Scientist: The target is a DUF6378 domain-containing protein from Pseudoramibacter alactolyticus.

Target sequence: MKIYISQALSGKTAQEYLKERKEIIRQIRIKYGDATRIVGSYEKDKWETTDKAVFAPGWQDDPDCLKDYMKCERNNIEIVYEAPKAATAKEATEREKLLDETKMIVCGERDQQYGKPEDNFEKISKLWSYYLTYPISKGDVAMMMILLKVAREGEKHKHDNLVDIAGYAACAAECENYEDEEK

Starting binder: MRELLDFIFDLHERRGLSREELLALVREVRDDFPDFTDEQAARIVEFLSSGDPTEEEFEEFLERLFS

Colleague: Every structure and binding effect here is computed rather than measured.

Scientist: The first trial is A24G. The binder's A24, in helix 2, only grazes the target's Q15. What would you expect this to do to binding strength?

Colleague: Probably nothing. Glycine grazes Q15 too, so the lost methyl apparently contributes little. The starting binder remains the parent.

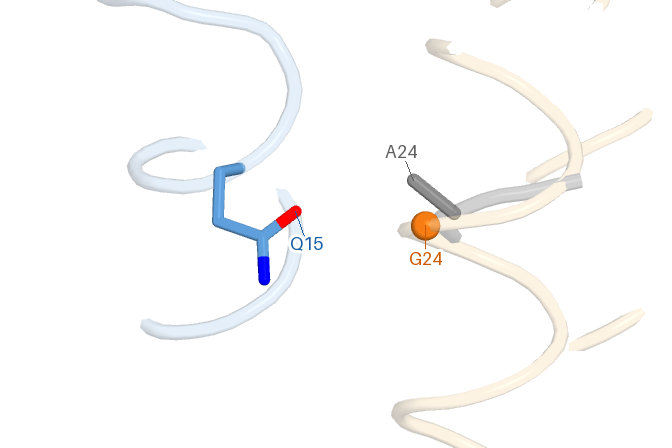
A24G beside the target's Q15, with the old side chain gray, the new one orange and target residues blue. In every panel, a dashed line is a polar contact in that particular model; the text counts only contacts that most of the models share.

Scientist: E55, in binder helix 4, rests against the target's Y42 and hydrogen-bonds to the backbone of its E43. What does E55F do to affinity?

Colleague: It is predicted to raise it. The hydrogen bond goes, as does packing between binder D10 and target S41, but phenylalanine still meets Y42. An aromatic ring plausibly suits that tyrosine better than a charged group does. E55F joins the parent.

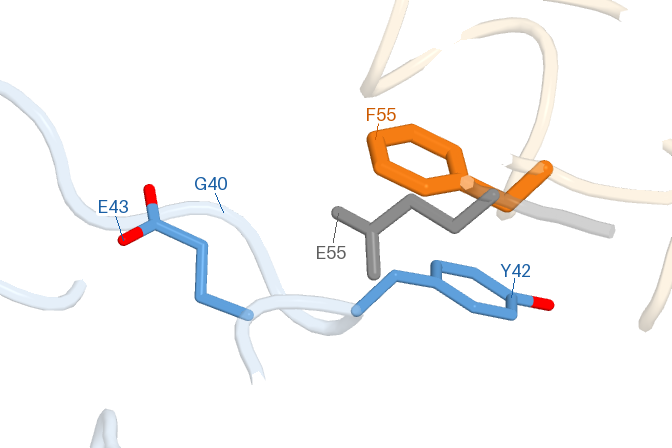
E55F with the target's G40, Y42 and E43.

Scientist: Binder E28, in helix 2, touches the target's L18 and K19 and forms a salt bridge with K22. With E28M, would the binder hold on more firmly?

Colleague: No, it is modelled to hold about as firmly as the parent. Methionine lies against target Q15, L18 and K19, and its backbone hydrogen-bonds to K22. Those contacts may offset the lost salt bridge. We keep E28.

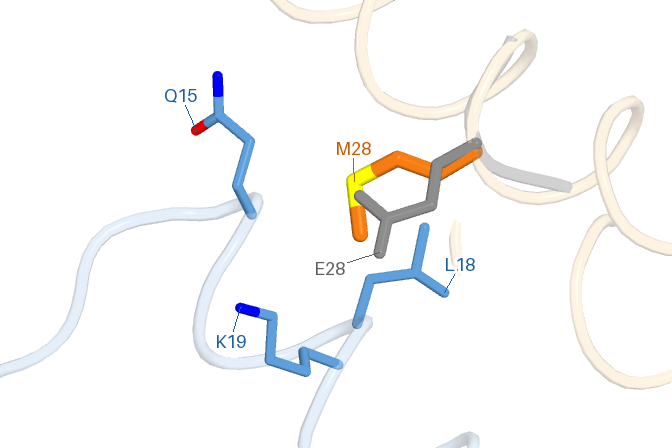
E28M with the target's Q15, L18 and K19, the old binder overlaid on the new pose.

Scientist: E3, in binder helix 1, makes a salt bridge with the target's R29. Would you expect E3W to destabilise the complex?

Colleague: Yes, the predicted loss is large, and E3 stays. The variant has no reliable placement on the target, so its contacts can't be read. Losing the charge pair, adding a bulky ring, or both could be responsible.

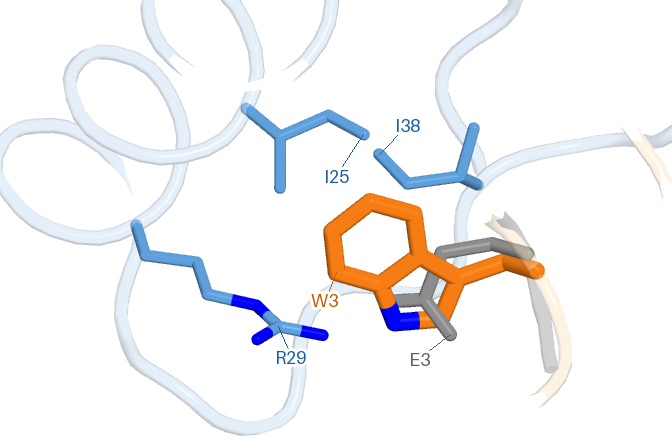
E3W with the target's I25, R29 and I38.

Scientist: Binder R14, in helix 1, leans on the target's L9 and pairs with its acidic D64. Does binding get better or worse with R14N?

Colleague: Most likely neither, so the parent stands. The shorter, neutral asparagine hardly reaches either residue, which suggests that the arginine's contacts add little overall.

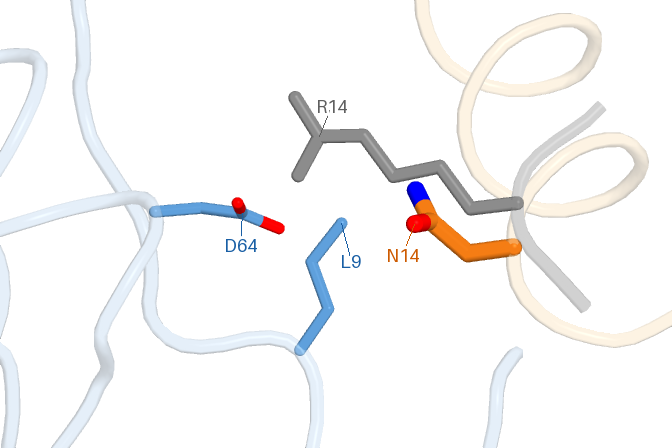
R14N with the target's L9 and D64.

Scientist: D10, in binder helix 1, hydrogen-bonds to the target's S41 and sits against Y42. What should D10W do to binding strength?

Colleague: Probably nothing. Tryptophan gives up the hydrogen bond but covers target L9, S41 and Y42. Binder E13 also gains a hydrogen bond to Y42, and binder R15 meets target Y17. The gains and the loss seem to cancel, and the edit is dropped.

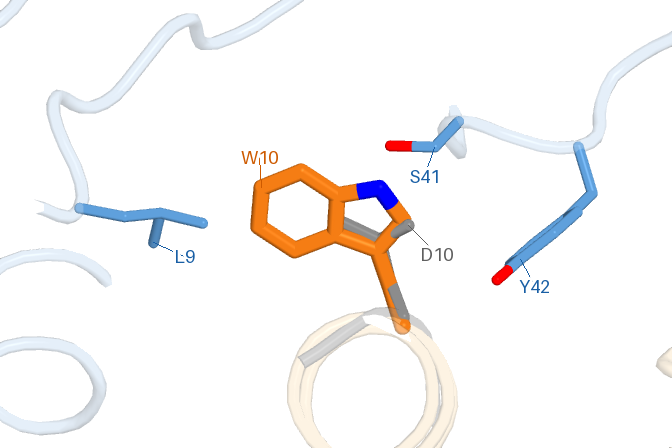
D10W with the target's L9, S41 and Y42.

Scientist: Back to the binder's A24 and its glancing contact with target Q15. What does A24S do to affinity?

Colleague: The prediction leaves it about where it was. Serine also just brushes Q15, and its hydroxyl finds no partner on the target. This position seems peripheral, so alanine stays.

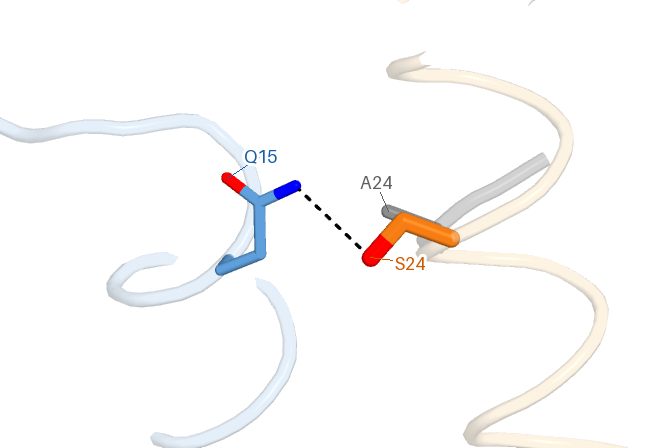
A24S beside the target's Q15.

Scientist: The parent still has D10, hydrogen-bonded to target S41 and touching Y42. Would D10E give a firmer hold?

Colleague: Yes, a firmer hold is predicted, and D10E enters the parent. Glutamate keeps both contacts. Binder E3 now lies against target I25 and I38, while binder F7 leaves target Q7 and binder L11 leaves target A14. The extra methylene may let the helix settle differently while preserving the hydrogen bond, though the contacts don't clearly explain the gain.

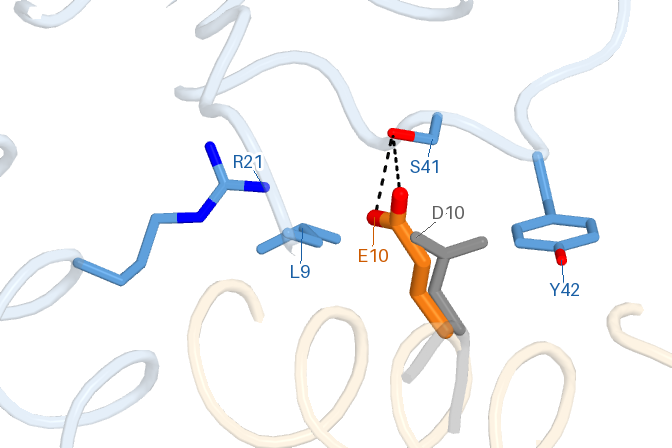
D10E with the target's L9, R21, S41 and Y42.

Scientist: Binder R14 still touches target L9 and forms its salt bridge with D64. Would R14H destabilise the complex?

Colleague: No, stability likely stays about the same. Histidine trades those contacts for a hydrogen bond to the backbone of L9. As with asparagine, the salt bridge looks dispensable, but the parent retains R14.

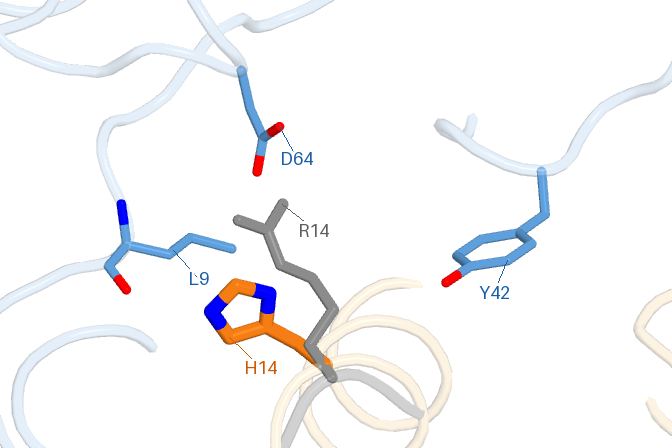
R14H with the target's L9, Y42 and D64.

Scientist: F7, in binder helix 1, nestles among the target's L9, Y17, L18 and R21. Is binding better or worse with F7H?

Colleague: Much worse, most likely, so the edit is dropped. Histidine keeps Y17 and R21 but loses both leucines. Binder L11 gains target Y17 and binder R15 gains target L9, but binder E3 loses target I25 and binder V29 loses L18. A polar ring may be a poor fit here, filling a largely nonpolar space without making a hydrogen bond to the target.

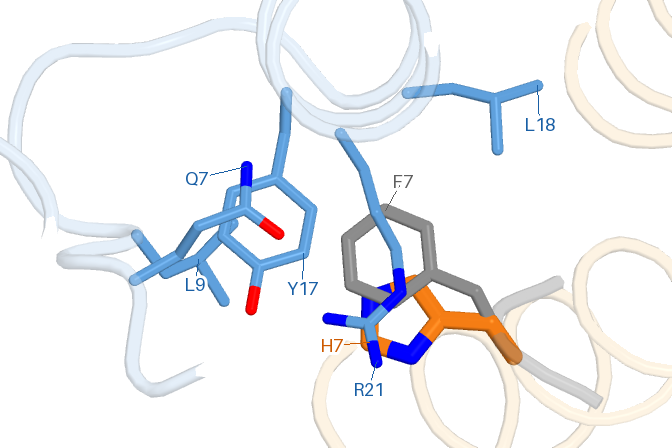
F7H with the target's Q7, L9, Y17, L18 and R21.

Scientist: What would you expect from F7S, replacing that same ring among target L9, Y17, L18 and R21?

Colleague: Probably no real change in binding. Serine gives up the ring's packing, and binder E28 and V29 lose packing too. However, it hydrogen-bonds to target R21, binder E10 hydrogen-bonds to Y17, and binder L11 reaches target A14 and Y17. Unlike histidine, serine seems to compensate for its losses. The parent is unchanged.

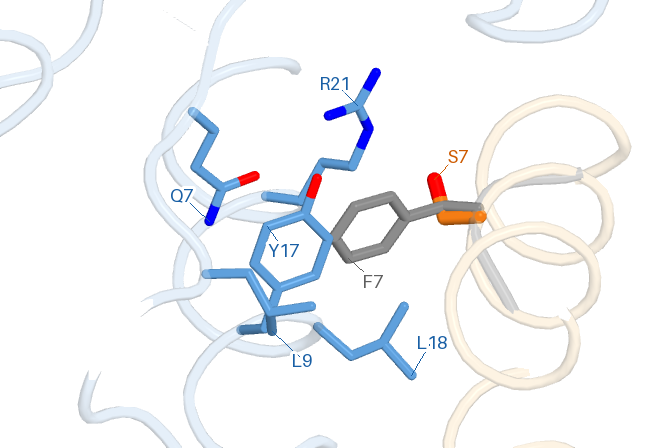
F7S with the target's Q7, L9, Y17, L18 and R21.

Scientist: And what does F7V do to affinity, again starting from phenylalanine against those four target residues?

Colleague: It raises the predicted affinity, and F7V is carried forward. Valine loses L9 but holds Y17, L18 and R21. Binder E10 now touches and hydrogen-bonds to Y17, and binder L11 regains target A14. Valine seems to combine two advantages: like serine it leaves room for its neighbours, and like phenylalanine it offers L18 a nonpolar surface.

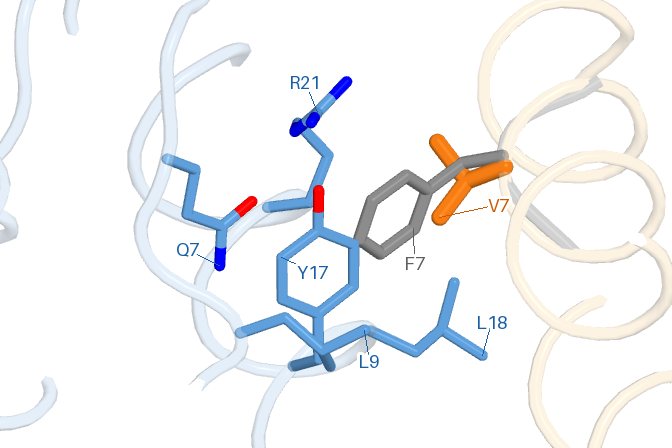
F7V with the target's Q7, L9, Y17, L18 and R21.

Scientist: Binder E13, in helix 1, lies along the target's Y42. With E13G, would the binder grip more firmly?

Colleague: No, it is expected to grip less firmly. Glycine makes no lasting contact with the target, and binder E10 loses its packing against Y17. Uncovering Y42 probably hurts, and glycine may also loosen the helix. We keep E13.

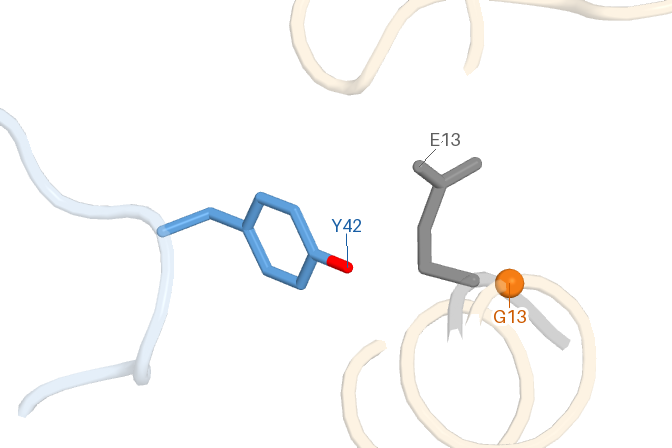
E13G beside the target's Y42.

Scientist: L4, in binder helix 1, presses against the target's L18 and K22. Would you expect L4A to destabilise the complex?

Colleague: Yes, it likely does, so L4 stays. Alanine scarcely reaches L18. Binder E28 loses both L18 and its K22 salt bridge, and binder R15 loses a hydrogen bond to the backbone of target L9. Binder R14 gains polar contacts with target Q7, Y17 and D62, but these apparently can't replace the leucine's hydrophobic bulk.

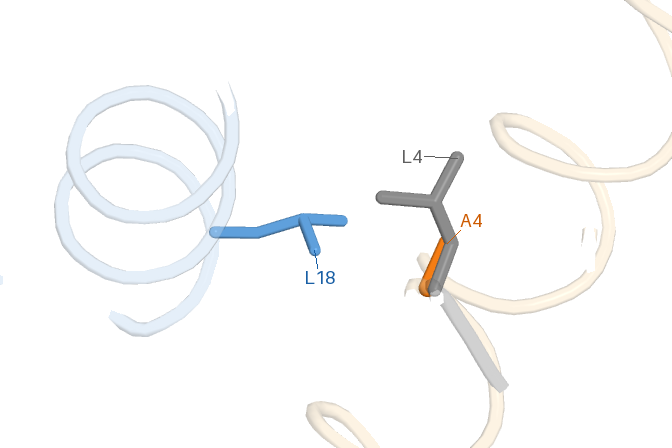
L4A beside the target's L18, the old binder overlaid on the new pose.

Scientist: In this parent, E28 touches target L18 and pairs with K22. Does binding get better or worse with E28I?

Colleague: Most likely neither. Isoleucine contacts target Q15, L18 and K19, and binder L4 gains target I25. The salt bridge disappears, and binder E10, R15 and F55 each lose a contact. As with methionine, it looks like an even exchange, and E28 remains.

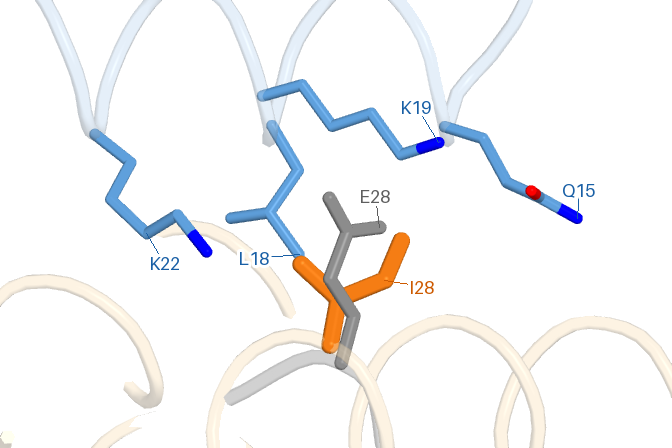
E28I with the target's Q15, L18, K19 and K22, the old binder overlaid on the new pose.

Scientist: Which design comes out best overall?

Colleague: The one carrying F7V/D10E/E55F. It is predicted to bind far better than the starting binder, with a confidently modelled interface.

Final binder: MRELLDVIFELHERRGLSREELLALVREVRDDFPDFTDEQAARIVEFLSSGDPTFEEFEEFLERLFS

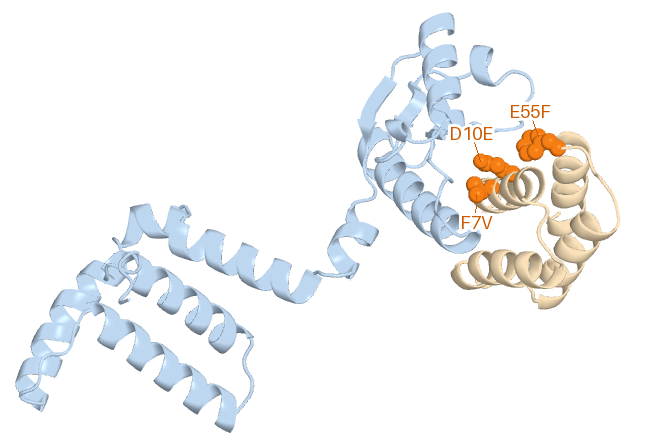
The final complex, with the target pale blue, the binder pale orange and the changed side chains as orange spheres.

Scientist: So what does this target want from a binder?

Colleague: The predictions favor an interface carried mainly by binder helix 1. They favor glutamate at binder position 3, paired with target R29, and leucine at 4, against L18 and K22. Position 7 does best with compact, nonpolar valine. That appears to leave room for glutamate at 10, which in the final model hydrogen-bonds to target Y17 and S41 and forms a salt bridge with R21. Around target Y42, they favor keeping the binder's E13 and placing phenylalanine at 55.

Binder positions 14, 24 and 28 tolerate the replacements tried, so not every salt bridge appears essential. The predictions argue most strongly against tryptophan at 3 and histidine at 7, and also against trimming position 4 to alanine or 13 to glycine.